# Side-chain swaps in a nanobody against a DUF971 protein

The target, a DUF971 domain-containing protein from Bradymonadaceae: MSWHPHPTEIRALEDEGILRIKFSDDEEFDYDTVILRGYCPCAVCQGHGSRPLKWNPPKRKSQIVVDDIGQVGNYAMCIAWEDGHNTGVYSWEFLREIVEKPEQIFEEWPVEFEGLDS

The starting binder, a 119-residue nanobody: EVQLLESGGGLVQPGGSLRLSCAASGRTISGLIMAWFRQAPGKERELVSEIYIGGGTNYADSVKGRFTISRDNSKNTLYLQMNSLKPEDTAVYYCNARDGLTSPRARYWGQGTLVTVSS

Numbering is sequential along each chain, with no antibody scheme applied. All structures and outcomes here come from computation, not measurement.

The site includes a target strand running through F29, D30, Y31 and D32, helical residues such as V34, I35 and I98, and a loop stretch from W109 to F113. The binder's CDR3 lies along the strand, CDR2 sits by the target's I18 and V34, and CDR1 meets the loop. Each round makes one or more swaps in the reference, the best design so far.

## Round 1: I53->T

I53->T in CDR2 is predicted to hurt binding severely. The binder's I53 hydrogen-bonds through its backbone to the target's D32 and rests against D32, V34, I35 and F113. With threonine, no reliable complex emerges. A smaller, polar side chain probably covers this largely hydrophobic patch poorly.

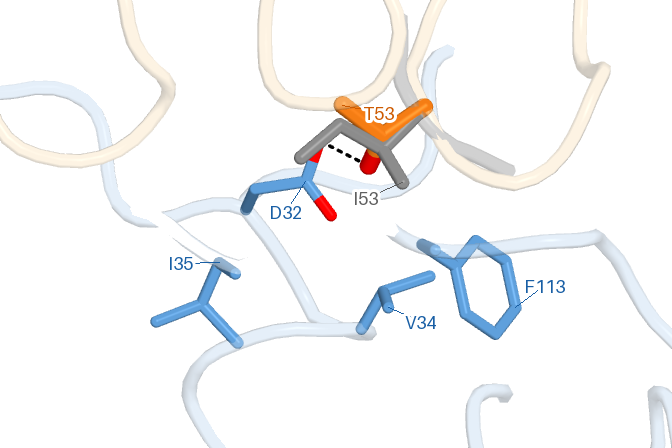
I53->T, with the old side chain in gray, the new one in orange and the target's D32, V34, I35 and F113 in blue. Each close-up shows one of several predicted models, with close polar atoms joined by dashes; the text counts only contacts that most of the models share.

## Round 2: G54->T

In the G54->T variant, modelled recognition of the target is far poorer. The binder's G54 only grazes the target's D32, V34 and I64, yet replacing it leaves the binding mode uncertain. There may be no room for a side chain, or CDR2 may need a backbone shape that glycine allows.

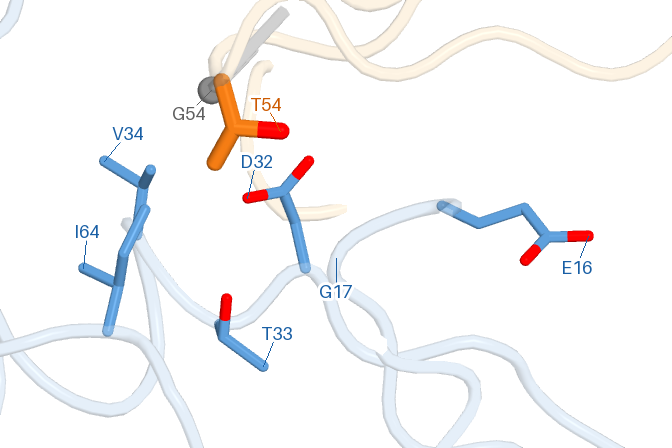
G54->T laid onto the earlier design's pose, near the target's D32, V34 and I64.

## Round 3: R27->K

The computed effect of R27->K on binding is essentially null. Both long, positive side chains lean from CDR1 onto the target's P110, so the contact seems not to need arginine specifically. The reference keeps R27.

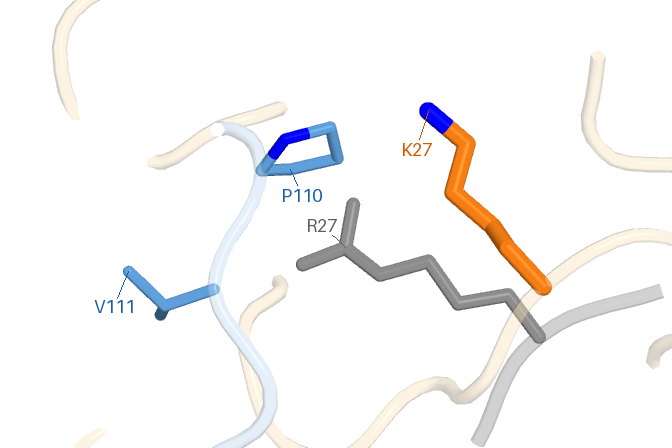
R27->K beside the target's P110 and V111.

## Round 4: I53->H, G54->L and D99->W

With I53->H, G54->L and D99->W on the binder, predicted binding is far below the reference. No dependable pose remains to inspect. The two CDR2 swaps disturb positions that have already proved sensitive, so the result says little about tryptophan at binder position 99, where aspartate touches the target's W109.

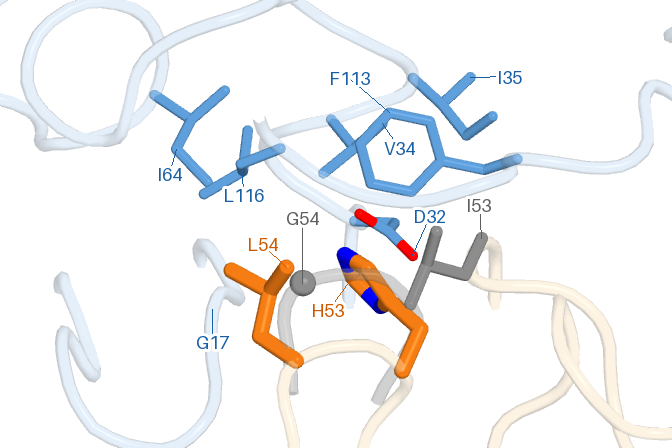
I53->H and G54->L, with the target's D32, V34, I35, I64 and F113.

## Round 5: T28->L, G54->Y and L101->P

Together, T28->L, G54->Y and L101->P are predicted to hurt binding badly, and the binder cannot be placed with confidence. In the reference, its T28 touches the target's E112, and its L101 nestles among the target's Y31, I35, I98 and W109. Proline would shorten that hydrophobic reach and constrain CDR3, although losing the binder's G54 could be enough alone.

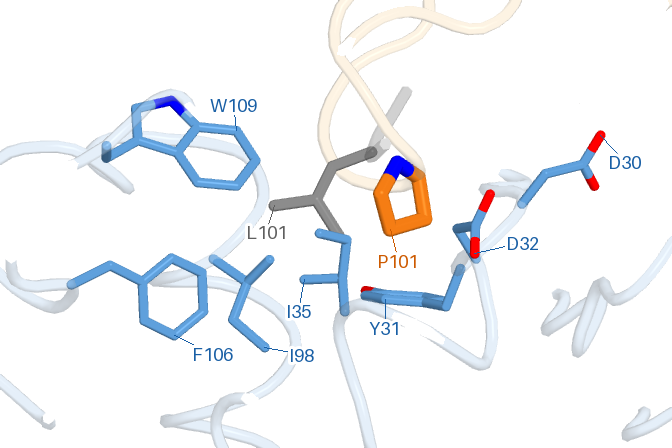
L101->P among the target's Y31, I35, I98 and W109.

## Round 6: R27->H, Y52->R and G54->L

The variant carrying R27->H, Y52->R and G54->L is expected to recognize the target far less well. Its pose is unresolved, so whether arginine can replace the binder's Y52 against the target's E16 and I18 remains open. Every variant lacking the binder's G54 has ended this way, and the starting design is still the reference.

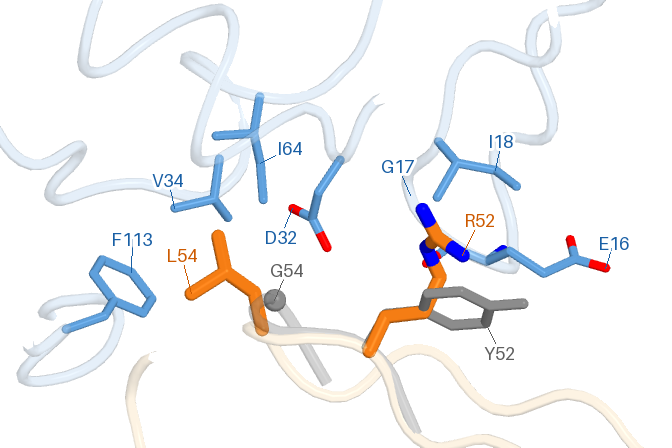
G54->L and Y52->R laid onto the earlier design's pose, near the target's E16, I18, D32 and V34.

## Round 7: S30->F

For S30->F, the predicted effect on binding is unfavorable. The binder's S30 hydrogen-bonds to the backbone of the target's F113. Phenylalanine instead lies against the target's F113 and E114, and this packing apparently does not repay the lost bond.

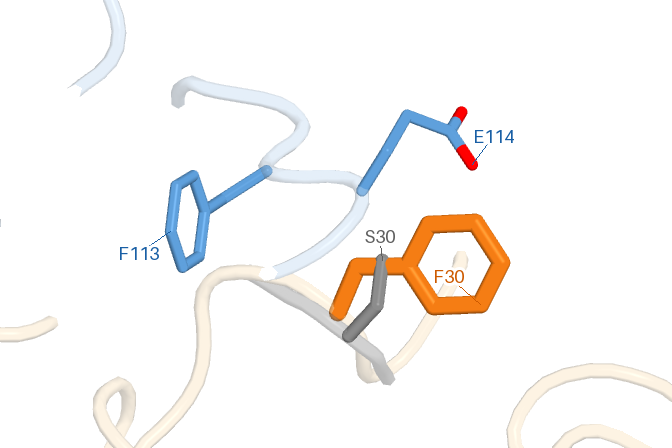
S30->F beside the target's F113 and E114.

## Round 8: G100->F

G100->F sends computed binding far down from the reference. The binder's G100 makes a backbone-to-backbone hydrogen bond with the target's D32, and the variant has no trustworthy pose. Where two main chains approach so closely, a large ring probably cannot fit.

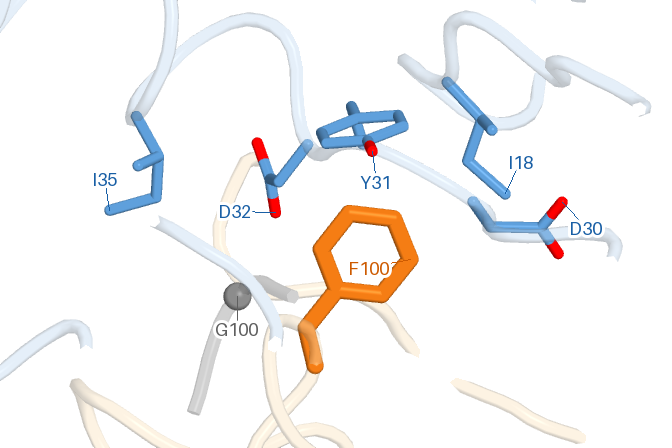
G100->F, with the target's D30, Y31, D32 and I35.

## Round 9: Y52->F, I53->L and T102->G

The combination of Y52->F, I53->L and T102->G is predicted to help binding. The binder's F52 lies on the target's E16 and I18, as tyrosine did. Its L53 keeps the backbone bond to the target's D32 and the packing on D32, V34 and I35, but loses F113. Its G102 preserves the main-chain pairing with the target's D30, while giving up threonine's side-chain bond to that backbone and its contact with the target's F29.

These contacts do not explain the gain, and no single swap can be credited. All three are carried into the new reference.

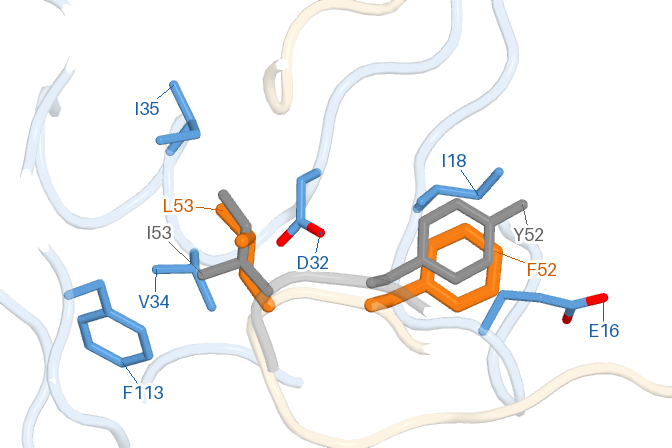
I53->L and Y52->F, with the target's E16, I18, D32, V34, I35 and F113.

## Round 10: S30->A, G31->R and L53->F

With S30->A, G31->R and L53->F, modelled recognition is much poorer, and no convincing complex forms. On the binder, alanine removes the hydroxyl facing the target's F113, arginine adds bulk where glycine skims the target's V111 and F113, and phenylalanine enlarges the residue on the target's V34 and I35. Any of these could contribute.

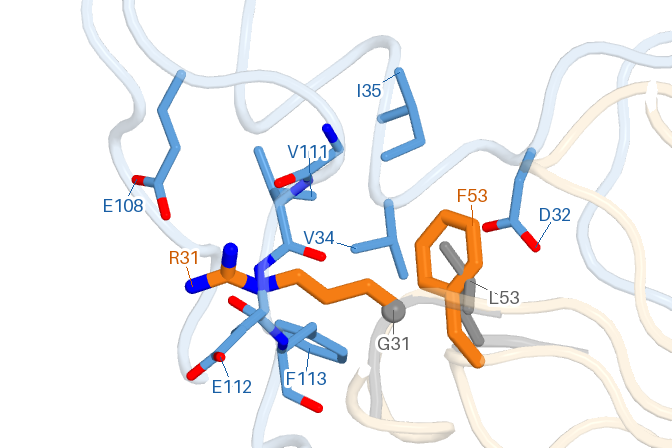
L53->F and G31->R laid onto the earlier design's pose, near the target's V34, I35, V111 and F113.

## Round 11: I33->H

The computed effect of I33->H on binding is unfavorable. The binder's I33 hardly reaches the target's D32, whereas histidine packs against it and forms a hydrogen bond. Elsewhere, the binder's R105 gains a salt bridge to the target's E103, but the binder's R98 loses its bridge to the target's D30. That loss may outweigh the additions, a reminder to judge a new bond by its effect on the whole interface.

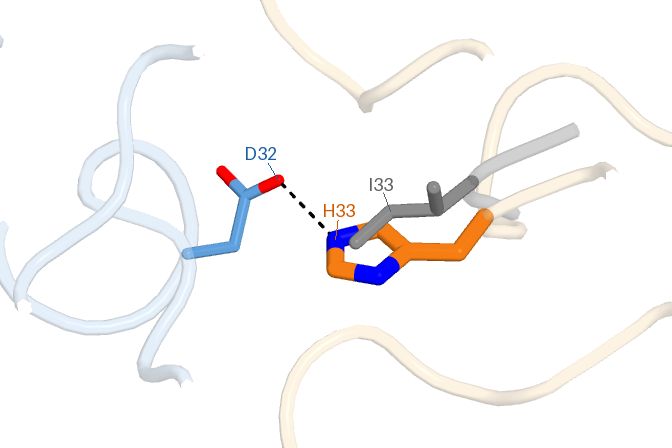
I33->H beside the target's D32.

## Round 12: G102->Y

G102->Y on the binder lowers predicted binding relative to the reference. The main-chain bond to the target's D30 disappears, and tyrosine merely brushes the target's D30 and V99. Threonine and glycine both allow that bond, which suggests the ring is too bulky for CDR3 to stay against the strand.

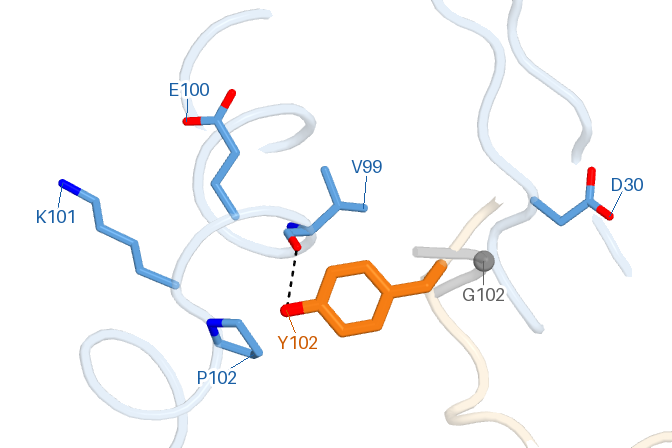
G102->Y near the target's D30 and V99.

## Round 13: G31->R, L101->W and G102->S

G31->R, L101->W and G102->S together are predicted to hurt binding greatly. The binder's R31 lies along the target's W109, P110 and V111, bonding to the V111 backbone. Its W101 keeps leucine's partners, adds the target's V99, P102 and F106, and bonds to the backbone of the target's I98. Its S102 retains the pairing with the target's D30. The richer contacts leave the drop unexplained, though strain from the larger side chains is possible.

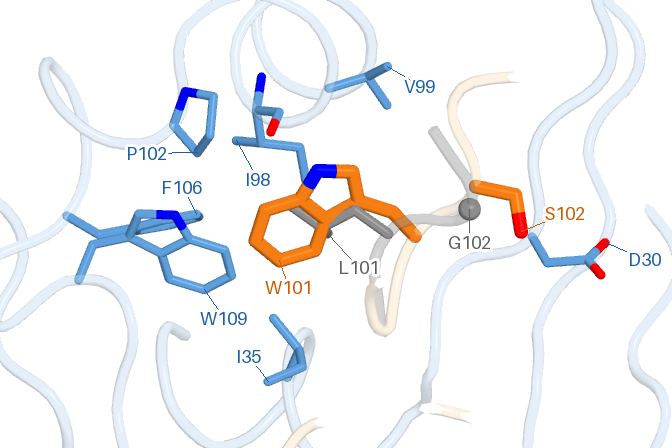
L101->W and G102->S, with the target's D30, I35, I98, F106 and W109.

## Round 14: F52->Y

In the F52->Y variant, predicted recognition is intact. Either ring sits on the target's E16 and I18, so the hydroxyl seems to matter little. This reversal suggests that the gain in round 9 comes from I53->L, T102->G or both. The reference keeps F52.

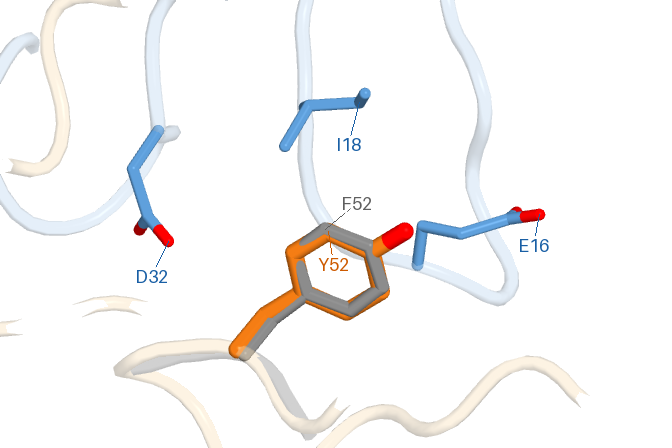
F52->Y beside the target's E16, I18 and D32.

## Round 15: S30->I, F52->H and L101->I

The joint effect of S30->I, F52->H and L101->I on modelled binding is unfavorable. The binder's I30 touches the target's E112 and lacks serine's bond to F113. Its H52 keeps the ring contacts and adds a bond to the backbone of the target's E16. Its I101 gains the target's Y31, V99 and F106 but loses W109, as does the binder's D99. A weaker hold on the target's W109 to F113 loop may be the cost, though the swaps are not separated.

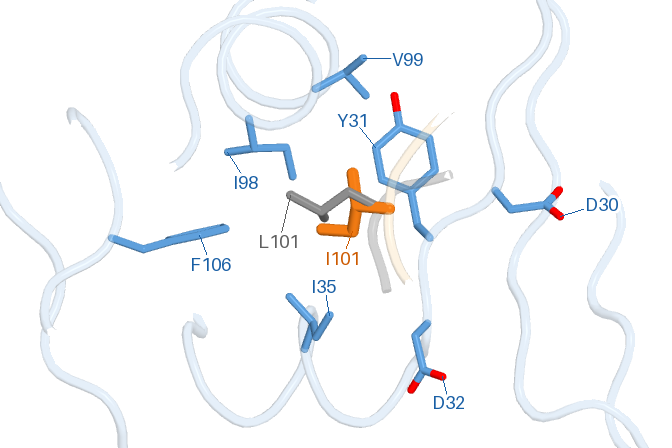
L101->I among the target's Y31, I35, I98, V99 and F106.

## Round 16: S30->L, G31->I and G102->I

With S30->L, G31->I and G102->I, computed binding falls far below the reference. The binder's L30 trades serine's hydrogen bond for packing on the target's F113 and E114, and its I31 makes only glancing contact. Its I102 presses on the target's D30, Y31 and V99 without the main-chain bond.

The binder also loses the bond from its G100 to the target's D32, the salt bridge from its R98, and the contact between its R27 and the target's P110. New packing by its S103 and R105 evidently does not compensate. The pattern suggests that CDR3 has shifted on the strand.

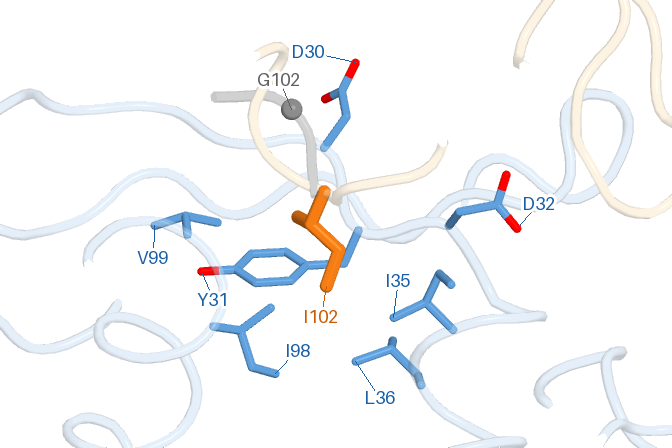
G102->I, with the target's D30, Y31, D32 and V99.

## Round 17: D99->F

D99->F is predicted to help binding. The binder's D99 touches the target's W109, whereas phenylalanine settles on the target's P110, which the binder's R27 no longer contacts. The binder's S30 gains a main-chain bond with the target's F113, and its L101 reaches the target's F106, although its R98 now lies near the like-charged target R20.

Aromatic rings pack well against proline, and removing a negative charge may also suit this acidic target. The swap is carried into the reference.

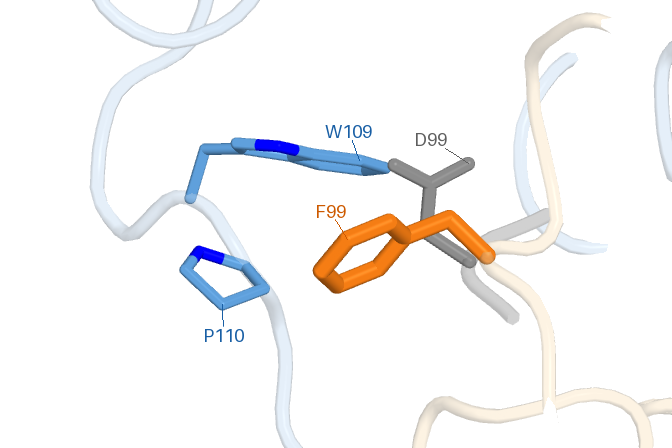
D99->F beside the target's W109 and P110.

## The final design

The best design overall carries Y52->F, I53->L, D99->F and T102->G: EVQLLESGGGLVQPGGSLRLSCAASGRTISGLIMAWFRQAPGKERELVSEIFLGGGTNYADSVKGRFTISRDNSKNTLYLQMNSLKPEDTAVYYCNARFGLGSPRARYWGQGTLVTVSS

It is predicted to bind far better than the starting nanobody, and its interface is modelled with confidence.

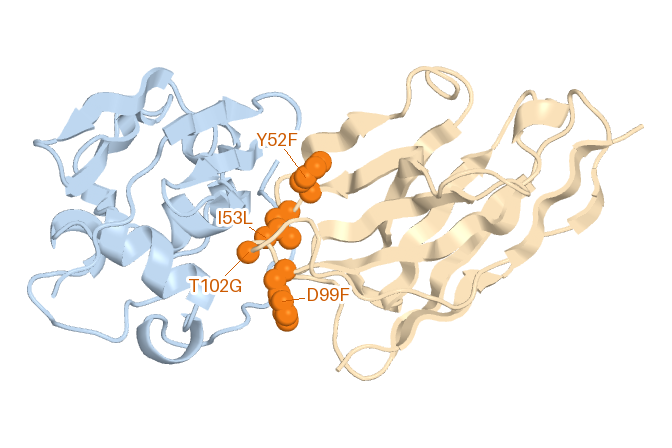
The final complex, with the target in pale blue, the binder in pale orange and side chains that differ from the start as orange spheres.

## What this target wants

The predictions favor a binder whose CDR3 backbone pairs with the target's D30 and D32. That means glycine at binder position 100 and a small residue at 102, glycine in the best design, with the binder's R98 bridging to the target's D30.

Around that pairing, they favor hydrophobic side chains: leucine at binder position 53 on the target's V34 and I35, leucine at 101 among the target's I35, I98 and W109, and phenylalanine at 99 on the target's P110. Leucine at 101 is supported by its contacts, since its replacements come only in combinations. Binder position 52 accepts phenylalanine or tyrosine, position 27 accepts arginine or lysine in the starting design, and position 30 does best with serine bonded to the backbone of the target's F113.

On the binder, the predictions argue against replacing G54, adding bulk at 30, 100 or 102, and placing threonine at 53 or histidine at 33. Larger residues at 31 also fare badly, though only alongside other swaps. Extra contacts are not expected to pay when they cost the backbone pairing or the salt bridge to the target's D30.